Designing an antibody Fv against a Vibrio LprI-domain protein

The chemical problem at this site was how to cover a helical surface where leucines, isoleucines and phenylalanines lay among lysines, glutamates and asparagines. Hydrophobic groups gain from being buried, while polar groups pay for losing water unless they find a new partner. The target was a Vibrio protein containing a lysozyme inhibitor LprI N-terminal domain, and the sequence may represent just one domain. Nothing here was measured: both the structures and the effects on binding were computed.

The target sequence was: MLNALLSSKKYFYLLALVGFPAISAFNESENEQLKAININENIKLLAEVKNVENNKNLIEEYFPERKEKFSLMVSSWEEYAERKCKFHTYDSENTDAEFANFSSCMTNEYKELNTYLESVLSMP

The starting antibody was: VH: QVQLQQSGPRLVRPSQTLSLTCAISGDPIDKFTYAWSWIRQSPSRGLEWLGRTYPFYSGYNDYAVSVKSRITVNPDTSRNQFTLQLNSVTPEDTALYYCARDNLVHPYLDIWGQGTLVTVSS VL: QSALTQPASVSGSPGQSITISCTGTSSDVEDLNDLSWYQQHPDKAPKVLLYEVSKRASGVSSRFSGSKSGNTASLTISGLQAEDQADYHCSSLGYGYRWVFGGGTKLTVL

This is the structural model for those sequences.
Amino acid sequence: MLNALLSSKKYFYLLALVGFPAISAFNESENEQLKAININENIKLLAEVKNVENNKNLIEEYFPERKEKFSLMVSSWEEYAERKCKFHTYDSENTDAEFANFSSCMTNEYKELNTYLESVLSMP
Amino acid sequence: QVQLQQSGPRLVRPSQTLSLTCAISGDPIDKFTYAWSWIRQSPSRGLEWLGRTYPFYSGYNDYAVSVKSRITVNPDTSRNQFTLQLNSVTPEDTALYYCARDNLVHPYLDIWGQGTLVTVSS
Amino acid sequence: QSALTQPASVSGSPGQSITISCTGTSSDVEDLNDLSWYQQHPDKAPKVLLYEVSKRASGVSSRFSGSKSGNTASLTISGLQAEDQADYHCSSLGYGYRWVFGGGTKLTVL
Repeated sequence: MLNALLSSKKYFYLLALVGFPAISAFNESENEQLKAININENIKLLAEVKNVENNKNLIEEYFPERKEKFSLMVSSWEEYAERKCKFHTYDSENTDAEFANFSSCMTNEYKELNTYLESVLSMP
Repeated sequence: QVQLQQSGPRLVRPSQTLSLTCAISGDPIDKFTYAWSWIRQSPSRGLEWLGRTYPFYSGYNDYAVSVKSRITVNPDTSRNQFTLQLNSVTPEDTALYYCARDNLVHPYLDIWGQGTLVTVSS
Repeated sequence: QSALTQPASVSGSPGQSITISCTGTSSDVEDLNDLSWYQQHPDKAPKVLLYEVSKRASGVSSRFSGSKSGNTASLTISGLQAEDQADYHCSSLGYGYRWVFGGGTKLTVL
């Protein structure tokens, strides 16, 4: 998923900033490099969020009798992840690294949730 | 329920700066799953997207090529609002201006403000 | 000119189905997988109907459906009603994650 997003024309400007062959960006400032890092981390996070939504919908269809409990579990995980990642990045609060660190933390949390959801979908 | 409420002057003189504010109620502006856009509408050009800000990723914005040299979109998380500044306006900037929420997970503009008609004339 | 082309107007009778097209005409838009549709009544803000080609926004009637083939997306309104008379806009992400809008289609019911 990430590689497909990075090859899309929609993100072409961002790919130029991270060193892909592109229509020439004649200079890269430190500010533009920081923006590219933050955007790349955001793209990764949003891909995992979308995967959670897709897997959640499939599981709710497959286990309709447990839909309410399942939906509550997923929303509780998401709330926990946000609070954990805000706490985890407390020392970088109000710095340039805060947003990238939060996004990386959240990406890991959503990957773990997706792994669990995929295991549920694989149950006989 | 999330709502977007626009405010700002409706008459602006040529060469001055057009400034509009969009205030959000019902949700924080800085959720990582949303960005916030300005769009304008005129009879001659229809709907035209101008730019967006990512309040969660402070300092990042996307702007339309046609206005990139004149536009600034800024979030203000403490007031839960974002602003449009368009410099050096001409009568061609006369339009109905909308703010809207960008869904970043599933791209679309899911909630719009009520619109502000801005006239640029002497 | 817009990179998305819509017919200027379409018309239909109550109870019929109509289709509004939106065609990518520039390399600025890619595959239209993120294509969205908005309904706009006079003096009101646009309201999202569909996103990602065929997904209905919350509260949108199943009379509204979407599809695409190649570089053309279609909005279909079945069981046409008087309140469907409005302007309809398509939109897609173009180069640099920038929204592109079609020129809009005025739907007249009878």

Antibody residues always carry the label VH or VL, and all others belong to the target. Numbering runs sequentially along each chain rather than by an antibody convention.

In the starting model, VH F32 lay against target L45, V49 and M106, while VH F56 and VH Y57 met F102 and F99, respectively. CDR-H3 ran along the target from L46 to E53, and VL E52 formed a salt bridge with K50. Most VL contacts were with the target's N-terminal stretch, from S8 to F12. Each round was compared with the parent sequence, meaning the best design up to that point.

1. We began with VL Y97->R in CDR-L3, and predicted binding was improved. The tyrosine had rested against target Y11 and shared a backbone hydrogen bond with K10, whereas the arginine lay against I43. Elsewhere, VH V105 gained a backbone hydrogen bond to target K50, and VL E30 lost its hydrogen bond to S8. Arginine has a long aliphatic stem, which may have suited the isoleucine while leaving the charged tip near water. The substitution entered the parent sequence.

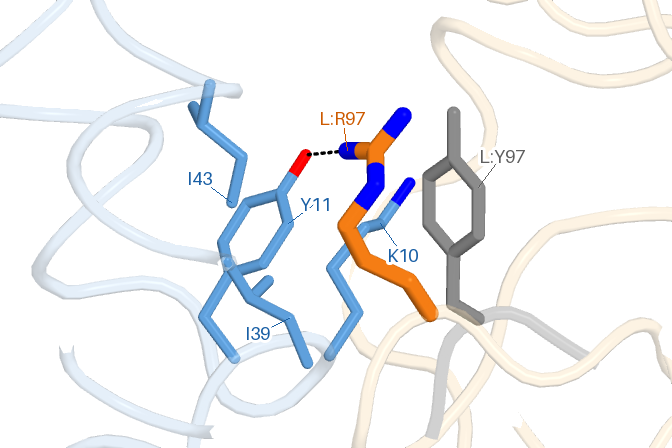
VL Y97->R is shown with the old side chain in gray, the new one in orange, and target K10, Y11, I39 and I43 in blue. These views use one predicted model apiece and draw its polar contacts as dashes; the text counts only contacts that most of the models share.

2. VH F56->Y in CDR-H2 ranked worse than the parent sequence. The phenylalanine had touched target K86 and F102, while the tyrosine kept F102 and exchanged K86 for F99. Its hydroxyl found no hydrogen bond to the target, so the cost of partly burying that group may have gone unpaid. Phenylalanine stayed.

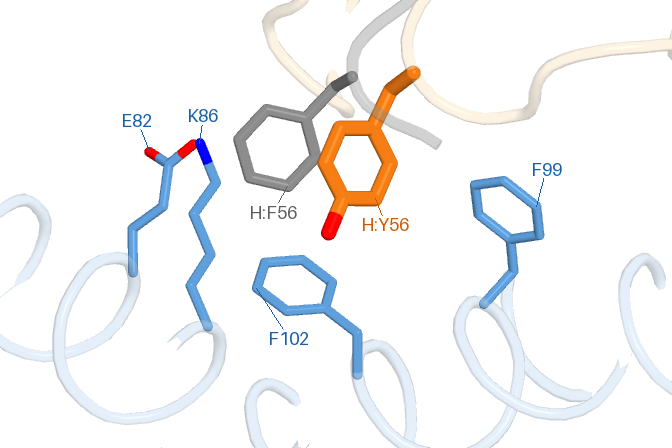
VH F56->Y is shown near target E82, K86, F99 and F102.

3. Pairing VL E30->G in CDR-L1 with VL G94->R in CDR-L3 was computed to be unfavorable. VL position 30 had no lasting target contact before or after, and the arginine lost the glycine's faint contact with K10. The antibody shifted, bringing VH F32 against target L46 and breaking the backbone hydrogen bond from VH V105 to K50. Adding one glycine and removing another could have altered the loops' shapes, but their effects could not be separated. Neither was kept.

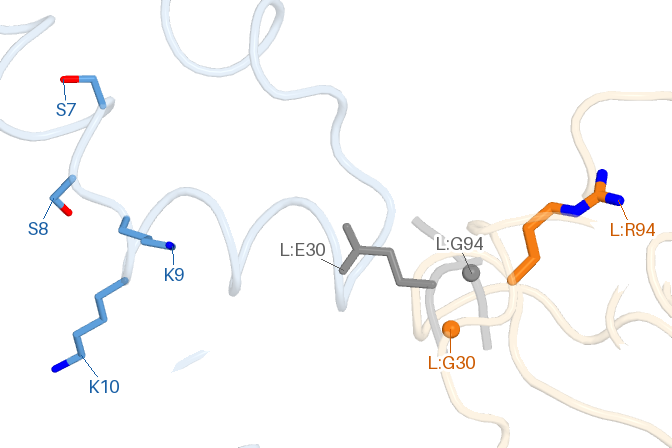
VL E30->G and VL G94->R appear with target S7, S8, K9 and K10.

4. With VH V105->W in CDR-H3, predicted binding was sharply reduced. The valine had fitted against target V49 and K50, with its backbone hydrogen bonded to the latter. The tryptophan variant could not be placed reliably on the target, so its contacts were unknown. The indole was plausibly too large for a position so close to the helix, and valine remained.

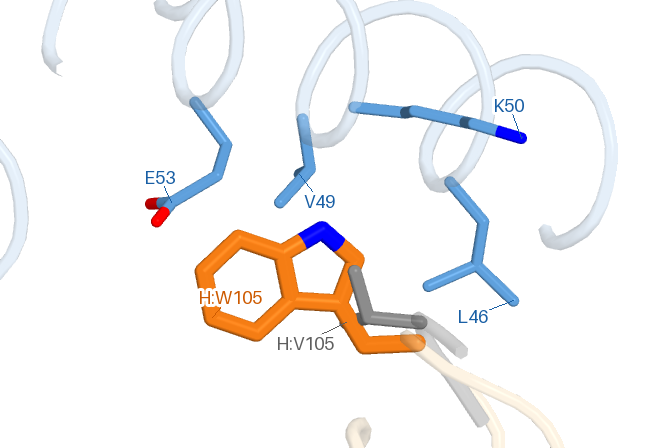
VH V105->W is drawn with target L46, V49, K50 and E53.

5. Together, VL Y95->W and VL R97->F in CDR-L3 were predicted to destabilize the complex. The tryptophan kept the tyrosine's contact with target F12 and added K9, while the phenylalanine lay against K10, Y11 and L14 instead of I43. VL S27 and VL L93 gained backbone hydrogen bonds to K9 and K10, respectively, and VH V105 lost its own to K50. Extra contact with the N-terminal stretch apparently did not repay the losses, and the pair was dropped.

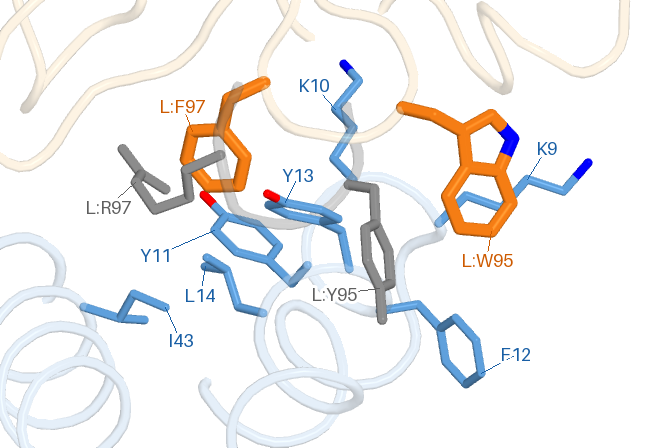
VL Y95->W and VL R97->F are shown with target K9 through L14 and I43.

6. VH H106->Y in CDR-H3 left predicted binding essentially unchanged. Both rings lay against target K50 and E53, but the hydrogen bond moved from E53 to N54. VH Y57 picked up contacts with target N38 and I39, while VH V105 lost its backbone bond to K50. It looked like an even trade between polar aromatic rings, and the parent sequence kept histidine.

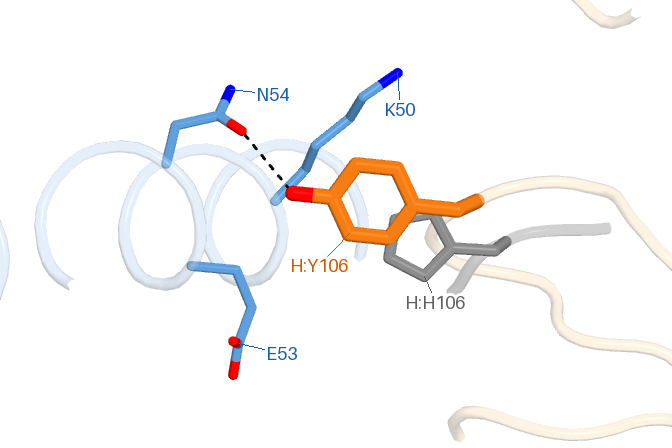
VH H106->Y appears beside target K50, E53 and N54.

7. This round combined VH P107->M in CDR-H3 with VL S27->R in CDR-L1, and it ranked about level with the parent sequence. Neither proline nor methionine engaged the target consistently, and the arginine gave up the serine's glancing contact with K9. VL Y95 now reached target K9, and the VH V105 backbone bond disappeared again, suggesting that this bond alone did not decide the ranking. Neither substitution was carried forward.

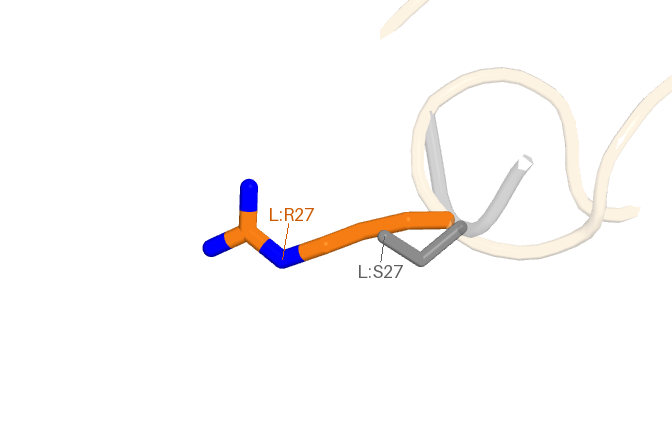
VL S27->R is shown with the old binder laid onto the new pose and no target residue near enough to draw.

8. VH F32->H in CDR-H1, together with VL G94->R, was computed to be strongly unfavorable. The phenylalanine had nestled among target L45, V49, F102 and M106, whereas the glycine had only grazed K10. No dependable model of the new complex emerged. A smaller, polar imidazole would be a poor match for that hydrophobic patch, although the arginine may also have contributed. Both were discarded.

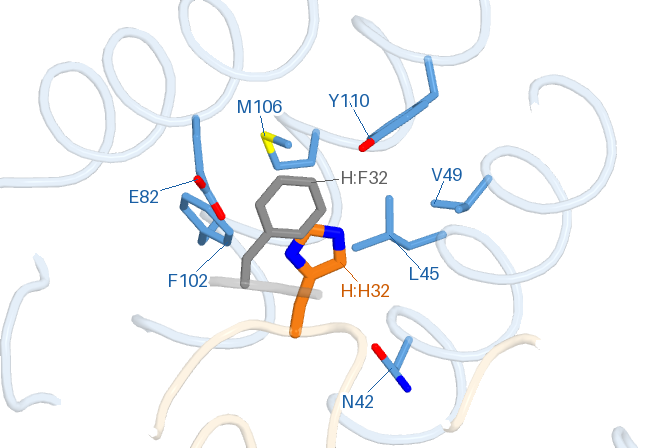
VH F32->H is drawn among target N42, L45, V49, E82, F102, M106 and Y110.

9. With VL R97->F and VL R98->F in CDR-L3, predicted binding was reduced. VL position 97 left target I43 and resumed the original tyrosine's contacts with K10 and Y11, while VL position 98 had no persistent contact in either form. VH Y57 gained contact with N38, VL L93 gained a backbone hydrogen bond to K10, and VH V105 lost its bond to K50. Leaving I43 may again have been costly, but removing two positive charges could also have mattered. Both arginines stayed.

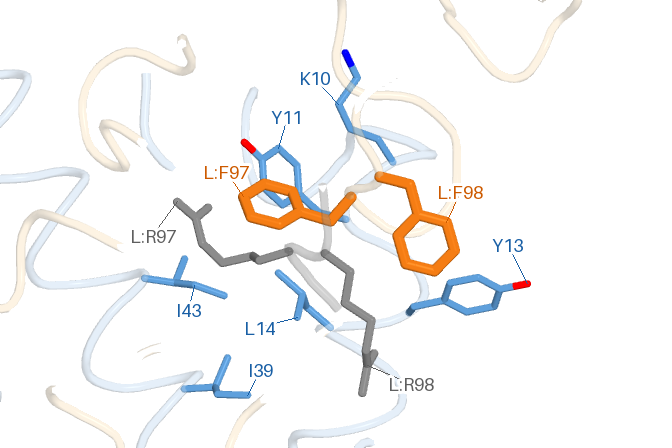
VL R97->F and VL R98->F appear with target K10, Y11, Y13, L14, I39 and I43.

10. Next came VH S58->Y in CDR-H2 with VL G94->E, a combination that ranked worse. Where the serine had made no regular contact, the tyrosine leaned on target F99 and hydrogen bonded to the backbone of N94. The glutamate lost the glycine's light touch on K10. As the antibody moved, VH F32 reached L46, but VH Y57 lost F99 and VH V105 lost its backbone bond. The new tyrosine may simply have displaced its neighbor, though its effect was not isolated. The pair was set aside.

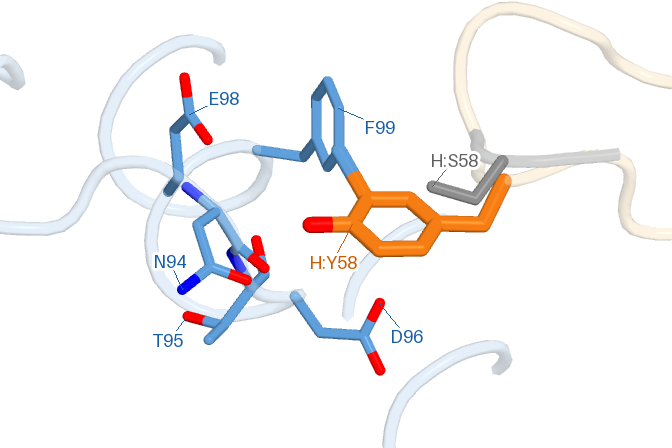
VH S58->Y is shown near target N94, T95, D96, E98 and F99, with the old binder laid onto the new pose.

11. VH F56->E combined with VH H106->Y was computed to be roughly neutral. In place of the phenylalanine's packing against target K86 and F102, the glutamate formed a salt bridge with K86 but sat near the like-charged E82. The tyrosine again kept its ring against K50 and E53 and bonded to N54. Hydrogen bonds from VH Y57 to N42 and from VH V105 to K50 were lost. Since the tyrosine alone had been neutral, the salt bridge may have just offset the repulsion and lost contacts. The parent sequence stood.

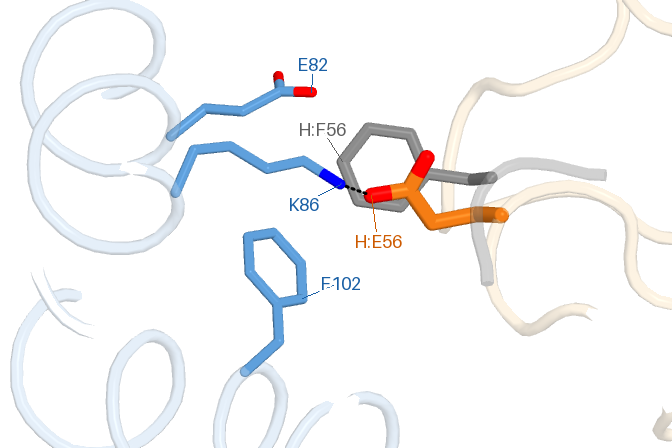
VH F56->E is drawn with target E82, K86 and F102.

12. On its own, VL R97->V was predicted to destabilize the complex. The valine touched target Y11 rather than I43, and VH V105 lost its backbone bond to K50. Tyrosine, phenylalanine and valine had all settled against Y11, so hydrophobicity alone seemed insufficient to engage I43. Arginine, perhaps suited by its reach or its charge, was retained.

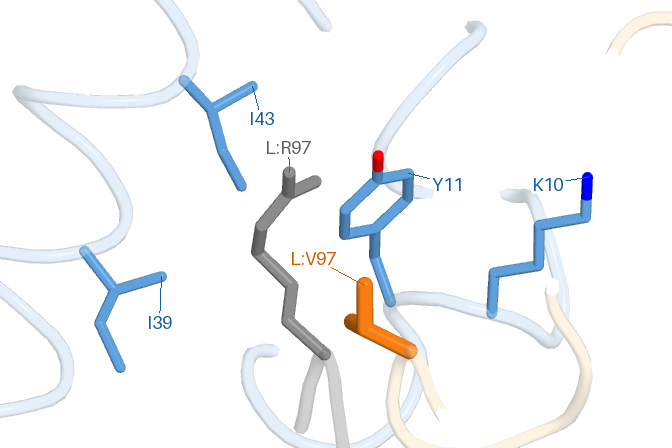
VL R97->V appears with target K10, Y11, I39 and I43.

13. VH V105->Y in CDR-H3, paired with VL D28->E in CDR-L1, ranked far worse. The valine had sat against target V49 and K50, while the aspartate had no stable target partner. The variant's placement was too uncertain to read new contacts. Crowding by the ring would agree with the tryptophan result in round 4, although a contribution from the glutamate could not be excluded. Neither substitution was kept.

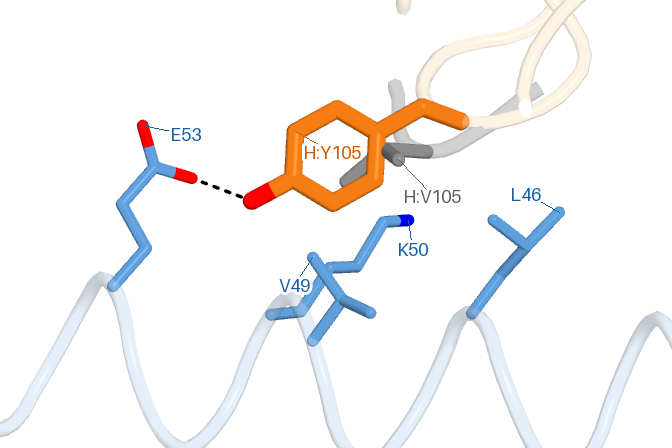
VH V105->Y is shown beside target L46, V49, K50 and E53.

14. VH L104->Y in CDR-H3 was predicted to destabilize the complex severely. The leucine had made a simple aliphatic contact with target L46, and with tyrosine no trustworthy arrangement was found. A longer, rigid side chain with a polar tip may not have fitted the same space. Leucine remained.

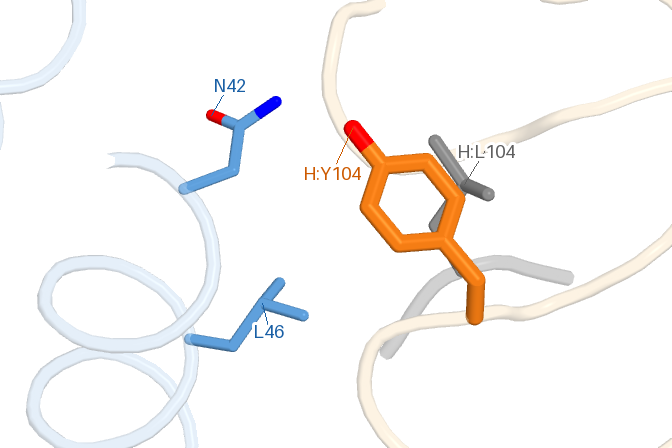
VH L104->Y is drawn with target N42 and L46.

15. With VH D30->N in CDR-H1 and VL G96->L in CDR-L3, predicted binding was greatly improved. VH position 30 made no sustained contact in either form. The glycine had merely brushed target K10, but the leucine lay against K35, A36 and I39. The antibody shifted, so that VH F32 reached Y110, VH F56 gained a backbone hydrogen bond to K86, and VH S58 met N94, while VH Y60 left K35. The leucine plausibly supplied a hydrophobic anchor on the helix, but neither substitution was tested alone, and removing the aspartate's charge may have helped. Both were carried forward.

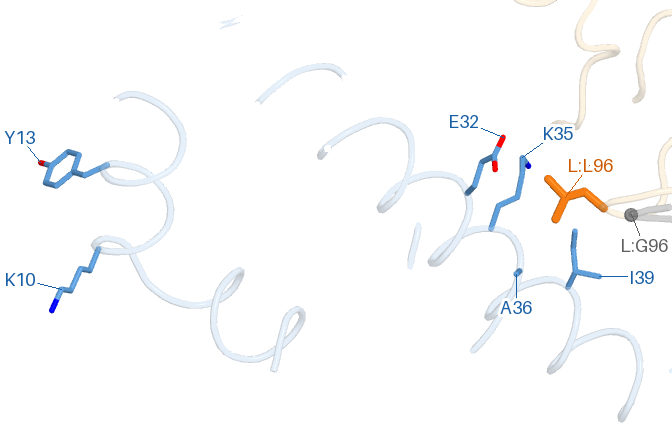
VL G96->L appears with target K10, Y13, E32, K35, A36 and I39.

The best design overall therefore carried VH D30->N, VL G96->L and VL Y97->R. It ranked far better than the starting antibody, and its interface was predicted with confidence.

Its sequence was: VH: QVQLQQSGPRLVRPSQTLSLTCAISGDPINKFTYAWSWIRQSPSRGLEWLGRTYPFYSGYNDYAVSVKSRITVNPDTSRNQFTLQLNSVTPEDTALYYCARDNLVHPYLDIWGQGTLVTVSS VL: QSALTQPASVSGSPGQSITISCTGTSSDVEDLNDLSWYQQHPDKAPKVLLYEVSKRASGVSSRFSGSKSGNTASLTISGLQAEDQADYHCSSLGYLRRWVFGGGTKLTVL

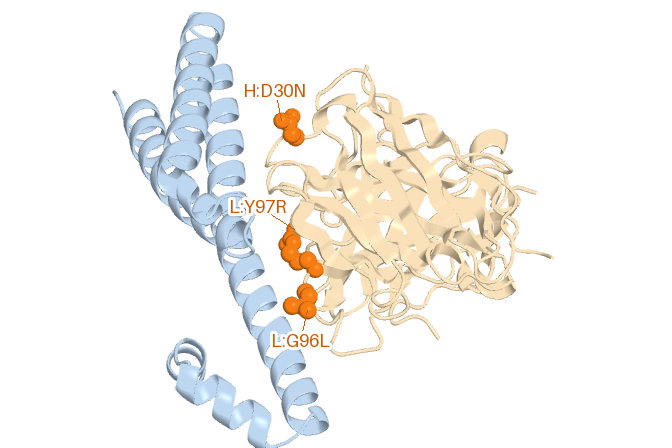
The whole final complex is shown with the target in pale blue, the binder in pale orange, and the side chains that differ from the start as orange spheres.

So what did this target want from a binder? The predictions favored hydrophobic side chains fitted closely to its helices. That meant a nonpolar ring, VH F32, against target L45, V49, M106 and Y110, and the aromatics VH Y54, VH F56, VH Y57 and VH Y60 around F99 and F102. It meant the modest aliphatic side chains of VH L104 and VH V105 against L46, V49 and K50. In CDR-L3, it meant VL L96 against K35, A36 and I39, with the long VL R97 reaching I39 and I43.

Around that packing, the favored model paired opposite charges: VL E52 with target K50, and the framework residues VH D62 and VH K68 with K35 and E28, respectively. VH position 106 accepted either histidine or tyrosine as a hydrogen-bonding ring.

The predictions argued against bulky aromatics at VH positions 104 and 105, tyrosine at VH position 56, and replacing VL R97 with the uncharged residues tried. Less certainly, because these came only in pairs, they disfavored histidine at VH position 32 and charged replacements for VL G94. They gave no reason to pursue extra contact with the target's N-terminal stretch at the expense of its helical face.